# Shaping a minibinder for a DUF1643 protein

The target is a DUF1643 domain-containing protein from the bacterium Rossellomorea marisflavi. The binding site lies mostly on loops that mix acidic and hydrophobic side chains.

Target sequence: MIAMQWNPDEHVRTQLNHDHSERYLLSCRWDEEKSGITFVFAHPPYGDEHLVGSTLRTCVDWAKEWGYGMMEAVSLIPELMVEPFYIVEPLEEQMETNDAHIIRSVQGAQRVVFAWGEKGSYLPKRVDKVKALVPEEKVFCLPGIGDVL

Starting 93-residue minibinder: MKKVEGVEVEVDNEKKVVRFKLELLEPAEIFGKEVSPISEVTIPIEDVIKEVREEGYGPPVILYVSDDIAVKLVFFLDEEGNLKMRMRKLRKV

Co-folded model of the target and the binder:
């Protein structure tokens, strides 16, 4: 994994649980006068308030290219540091706090990108719930790919 | 005591130990201690707490139970300073 520092004009904040094993939100703002875009991942991509991984770097760069001023990252499952090619088995009753962050992020976003990829097929109940939280007019789509990245 | 797949963990704050009962796919290392795949291991809480406080949060311990299943452990301190632990089942996709 290659990690870099955020650019000086990128202001990053996170919301974690008390033992830092879960991340409910990472927000990155670079232009306070432009709209925000939210990405929903399967699990939180690598990054924190100091370091950015390749996935988040790419998503922020896309958001800038698309004309947004802020990117927020939320996830189907908030568990951090999940091994590559694994998913965490969800416990639906334990998703209340994570869902609250998703709801708030979606409410504030102009568009929402479903960025969970193929892992979403192993998390059908989480996918269904998150899709129900996002108004259809906010769903971001790329031609030829549909509504999921 | 909590149990997920072949991993049982008990945090004993009275006796100041963490006890593991393991049925793993392969040998592992838990807080600097090598463990056999089928074993019972006791680690002093002090050794676990040192890792938790020094890094801001505890580093996860990943134990591989089978070709498709792993168990992730995260240790943390509650507001009273007692050691607690979370377990999560991971499934390979």
């Amino acid at each position: 994994m290659i990690a870099m520092q955020w650019n000086p004009d990128e202001h990053v904040r996170t919301q974690l649980n008390h033992d830092h094993s879960e991340r409910y939100l990472l927000s990155c703002r670079w232009d306070e006068e432009k709209s925000g875009i939210t990405f929903v991942f399967a699990h939180p991509p690598y990054g924190d308030e100091h370091l950015v991984g390749s996935t988040l770097r790419t998503c922020v760069d896309w958001a800038k290219e698309w004309g947004y001023g802020m990117m927020e990252a939320v996830s189907l499952i908030p568990e951090l540091m999940v091994e590559p090619f694994y998913i965490v088995e969800p416990l639906e009753e334990q998703m209340e706090t994570n869902d609250a962050h998703i709801i708030r992020s979606v409410q504030g976003a102009q568009r929402v990108v479903f960025a969970w990829g193929e892992k979403g097929s192993y998390l059908p109940k989480r996918v269904d719930k998150v899709k129900a939280l996002v108004p259809e007019e906010k769903v971001f789509c790329l031609p030829g790919i549909g509504d999921v990245l | 005591m909590k149990k997920v797949e072949g991993v049982e963990v008990e945090v004993d704050n009275e006796k100041k130990v963490v006890r593991f009962k393991l049925e793993l796919l392969e040998p592992a290392e838990i807080f600097g201690k090598e463990v056999s795949p089928i074993s019972e291991v006791t680690i002093p809480i002090e050794d676990v707490i040192k890792e938790v406080r020094e890094e801001g949060y505890g580093p996860p311990v990943i134990l591989y139970v089978s070709d498709d299943i792993a168990v992730k452990l995260v240790f943390f301190l509650d507001e009273e300073g007692n050691l607690k632990m979370r377990m999560r089942k991971l499934r390979k996709v």

None of these binders has been made or tested, so structures and outcomes alike are computed. Each trial mutates the best design so far, called the baseline.

## 1. R88F and K89Y

Binder R88 forms salt bridges with target E22 and E79, while K89 pairs backbones with target E89. Which is predicted to bind more strongly, variant or baseline?

The baseline, by far. The variant has no reliable pose, possibly because phenylalanine cannot replace arginine's charge.

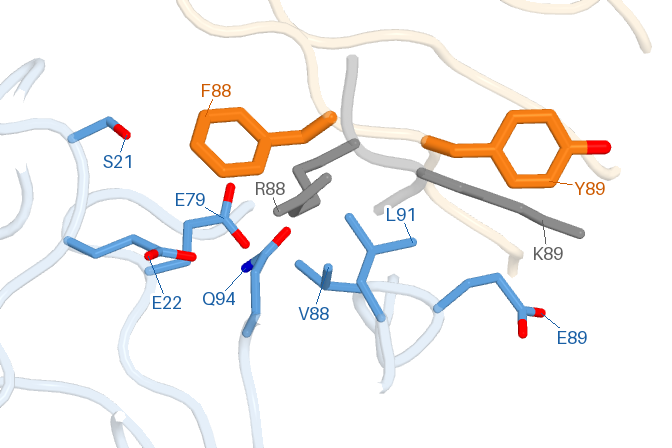
R88F and K89Y, with old side chains gray, new ones orange, and target residues including E22, E79 and E89 blue. In every panel, a dashed line is a polar contact in that particular model; some don't hold up in repeat predictions, and the text doesn't count them.

## 2. L90M and V93I

Binder L90 rests against target Y86 and V88. V93, the binder's last residue, touches target F85, I87, K119 and Y122. What's the verdict on these mutations?

Favorable: predicted binding is stronger, and both join the baseline. M90 meets target V82, E83 and Y86, while I93 keeps valine's contacts. Flexible methionine and larger isoleucine may fit the surface better, though either could be responsible.

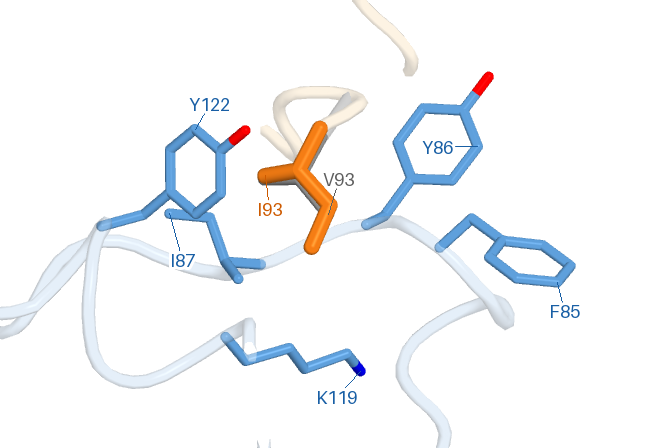
V93I among target F85, I87, K119 and Y122.

## 3. K89A and I93V

Binder K89 now only grazes target I87 and V88, while I93 sits against target F85, I87, K119 and Y122. Will the target be held less tightly?

Yes, much less tightly in the prediction, with no dependable pose. Valine is tolerated in the starting design, which casts suspicion on K89A, though lysine's faint contacts don't explain the loss.

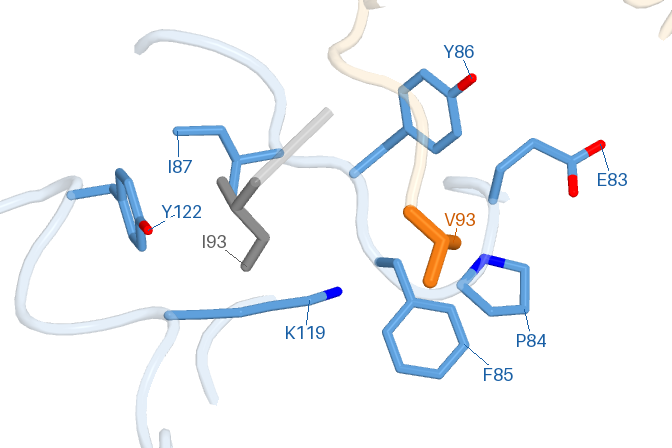
I93V laid onto the baseline pose, near target F85, I87 and Y122.

## 4. M90V and K92I

Binder M90 touches target V82, E83 and Y86, and binder K92 also leans on Y86. How does the variant rank against the baseline?

Far lower in predicted binding, with no convincing placement. Valine may be too short to cover methionine's patch, and losing lysine's charge could also matter.

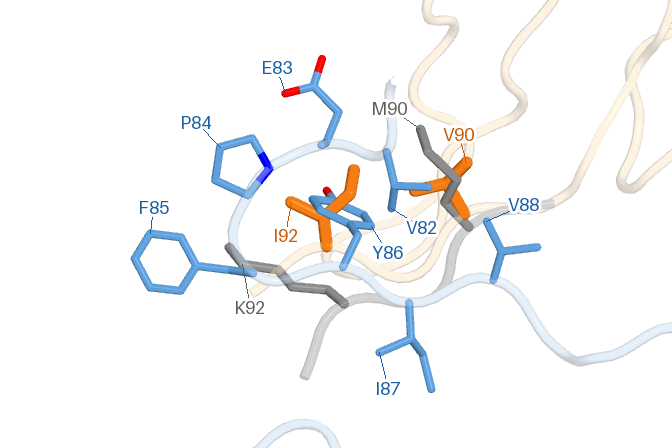
M90V and K92I overlaid on the baseline pose, beside target V82, E83 and Y86.

## 5. R88K and K92I

Binder R88 makes a salt bridge to target E79, touches L91 and hydrogen-bonds to Q94. Binder K92 lies against target Y86. What happens to binding?

It is predicted to weaken sharply, and no clear pose emerges. Lysine preserves the charge at 88, so arginine's reach and hydrogen bonding may matter, unless K92I is to blame.

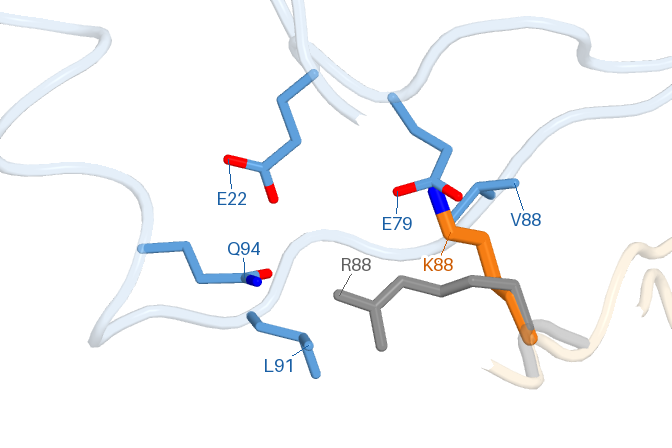
R88K placed on the baseline pose, with target E79, L91 and Q94.

## 6. R88W and R91L

Binder R88 pairs with target E79. Binder R91 forms a salt bridge with target E89 and a backbone hydrogen bond with I87. Does replacing them loosen the grip?

Yes, the modelled grip is far weaker and the pose uncertain. Two hydrophobic replacements probably suit these acidic neighbors poorly.

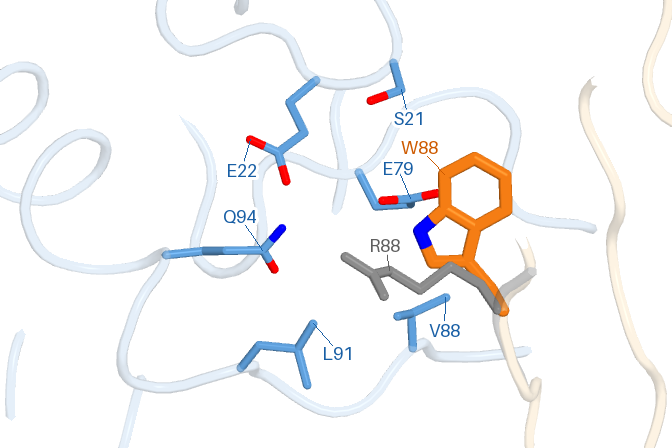
R88W laid onto the baseline pose, near target E22, E79 and Q94.

## 7. Y64K and I93Q

Binder Y64 just brushes target E83 and Y86, while I93 nestles against target F85, I87, K119 and Y122. Which design should bind more strongly?

The baseline, by a wide predicted margin. K64 skims target Y86 and Q93 keeps isoleucine's partners, so contacts alone don't explain it. A polar amide may be costly in that largely hydrophobic spot.

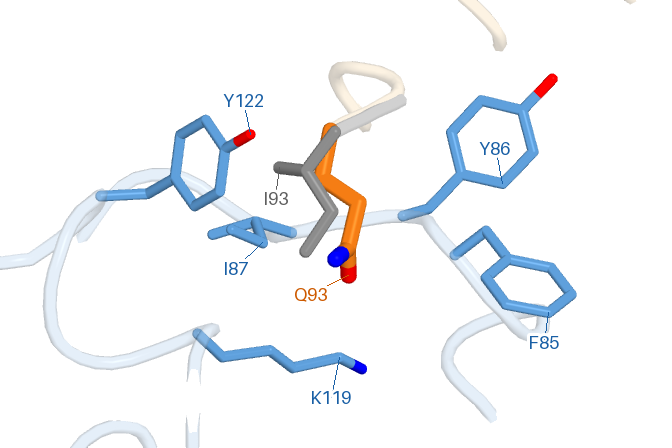
I93Q with target F85, I87, K119 and Y122.

## 8. R91K and K92R

Binder R91 bonds to the backbone of target I87 and pairs with E89, while binder K92 touches target Y86. What's the verdict on swapping them?

Favorable: computed binding strengthens, and both mutations carry forward. K91 keeps the backbone bond but loses the salt bridge, and R92 stays on Y86. Elsewhere, binder Y57 gains hydrogen bonds to the backbone of target D19 and H20, so a subtle repositioning may contribute.

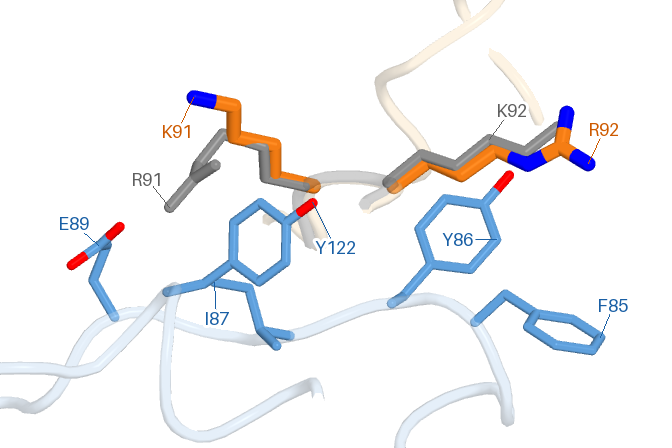
R91K and K92R beside target Y86, I87 and E89.

## 9. A70L and K91H

Binder A70 touches target Y86, and K91 pairs backbones with target I87. Will binding weaken?

Yes, greatly, according to the prediction. L70 adds contact with target E83 and H91 hydrogen-bonds to target E89. However, binder Y57 loses its new hydrogen bonds and binder I62 leaves E83. Bulkier leucine may shift the interface unfavorably.

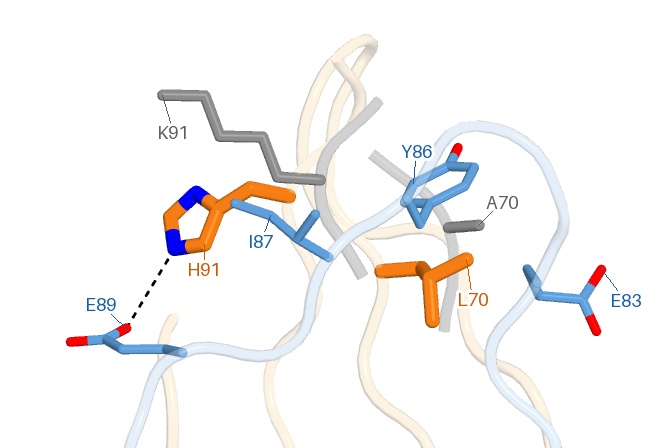
A70L and K91H with target E83, Y86, I87 and E89.

## 10. K89L and I93L

Binder K89 lightly touches target I87 and V88, and I93 occupies the patch around target F85 and Y122. Does the variant or the baseline come out ahead?

The baseline is expected to bind far more strongly, and the variant finds no reliable pose. Leucine's different branching may fit poorly at 93, or K89 may matter more than its contacts suggest.

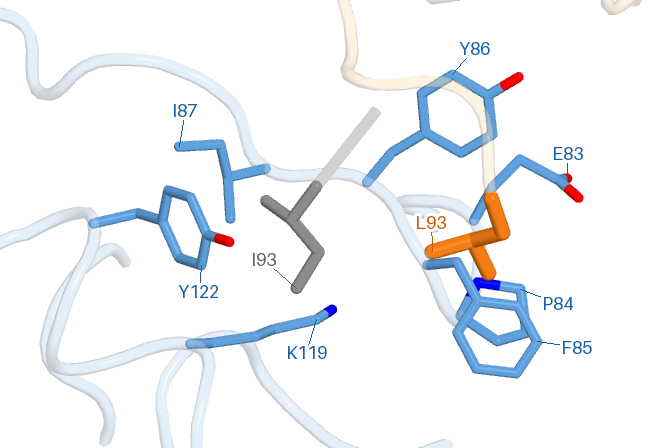
I93L overlaid on the baseline pose, among target F85, I87 and Y122.

## 11. M90V and R92L

Binder M90 spans target V82, E83, Y86 and V88, and binder R92 also meets Y86. How does binding fare?

Much worse in the prediction, without a trustworthy pose. As in trial 4, shortening position 90 accompanies removing the charge at 92, so either could be the cause.

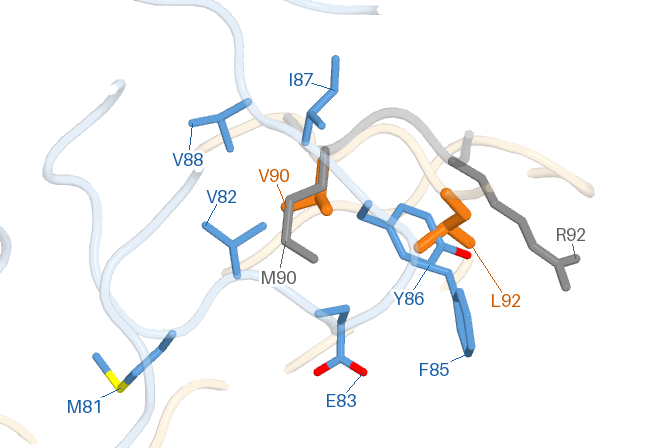
M90V and R92L placed on the baseline pose, near target V82, Y86 and V88.

## 12. R88F and R92F

Binder R88 pairs with target E79 and hydrogen-bonds to the backbone of E89. Binder R92 rests on target Y86. Is the target bound less tightly with phenylalanines here?

Yes, predicted binding is far weaker, and the pose is unresolved. A phenyl ring can make neither of R88's polar interactions, a plausible reason.

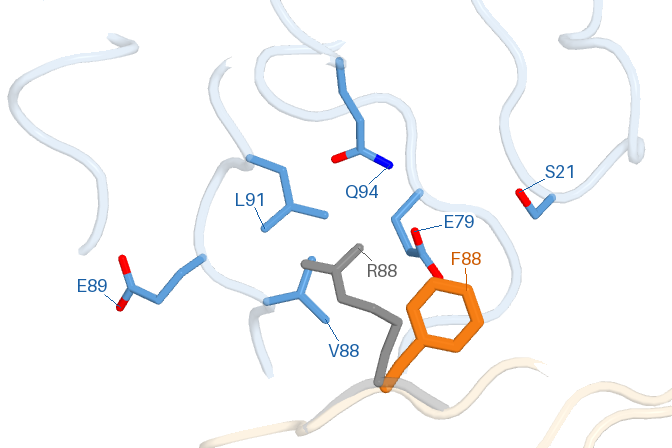
R88F laid onto the baseline pose, with target E79, V88 and E89.

## 13. P60N and V74H

Binder P60 and V74 both lie against target M81. Which binds more strongly, variant or baseline?

The variant is predicted to, and becomes the baseline. N60 stays on M81, H74 meets target S21, and binder K72 gains packing against target E79, although binder Y57 loses its bonds to target D19 and H20. Polar side chains may suit this edge of the site.

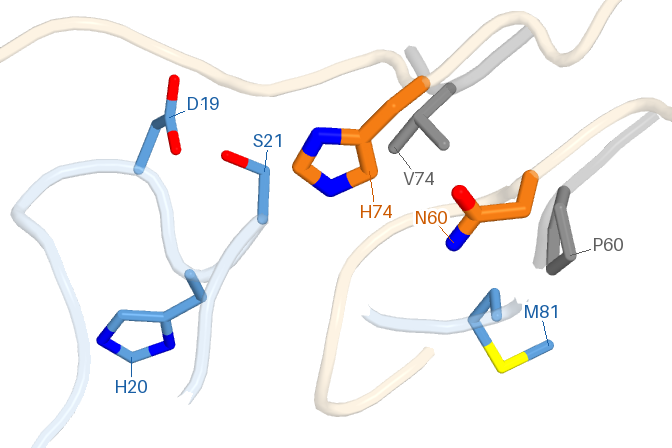
P60N and V74H near target D19, H20, S21 and M81.

## 14. K91R and R92H

Binder K91 pairs backbones with target I87, and R92 leans on target Y86. What's the verdict here?

No real change in predicted binding, so the baseline stays. Both contacts persist, probably because the backbone bond needs no particular side chain and histidine can also lie against tyrosine.

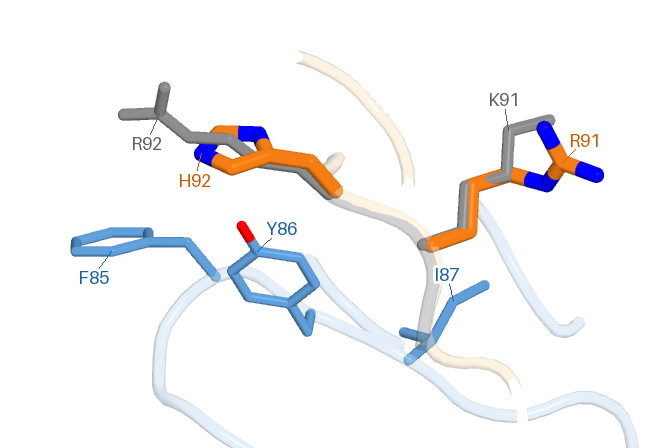
K91R and R92H beside target F85, Y86 and I87.

## 15. K72L and K91L

Binder K72 forms a salt bridge with target E79, touches M81 and hydrogen-bonds to the backbone of L80. Binder K91 bonds to target I87's backbone. Do leucines weaken the hold?

Yes, the computed hold is much weaker. L91 keeps its backbone bond and touches target E89, but L72 makes no lasting contact. Losing K72's polar interactions is the likelier cause.

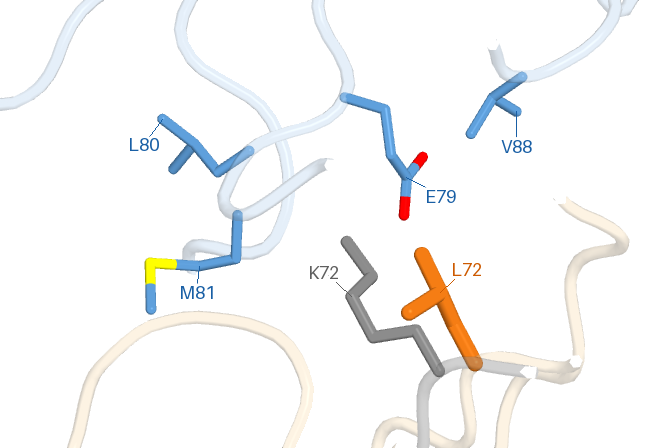
K72L with target E79, L80, M81 and V88.

## What this target wants

The best design comes from trial 13 and carries P60N, V74H, L90M, R91K, K92R and V93I. It is predicted to bind far better than the start, with a confidently modelled interface.

Final sequence: MKKVEGVEVEVDNEKKVVRFKLELLEPAEIFGKEVSPISEVTIPIEDVIKEVREEGYGPNVILYVSDDIAVKLHFFLDEEGNLKMRMRKMKRI

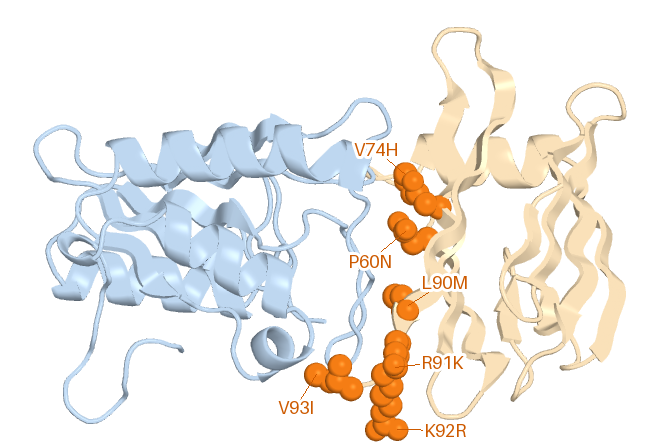
The final complex, with the target pale blue, the binder pale orange and side chains that differ from the start as orange spheres.

The predictions favor positive charge around target E79, supplied by binder K72, R86 and R88. They also favor a binder tail running alongside the target's loop, with backbone hydrogen bonds from K91 to target I87 and from I93 to target F85.

Along that tail, the preferred side chains are flexible, hydrophobic methionine at 90, over target V82, Y86 and V88, and isoleucine at 93, against target F85, I87 and Y122. Lysine or arginine suits 91, and arginine or histidine appears acceptable at 92. Elsewhere, polar N60 and H74 are favored together, meeting target M81 and S21.

The predictions discourage replacing binder K72, R88 or K89, shortening 90 to valine, putting hydrophobic residues at 91 or 92, and using glutamine or leucine at 93. Every trial changes two positions, so these single-residue preferences remain inferences. New contacts alone are no guarantee either, as A70L with K91H shows.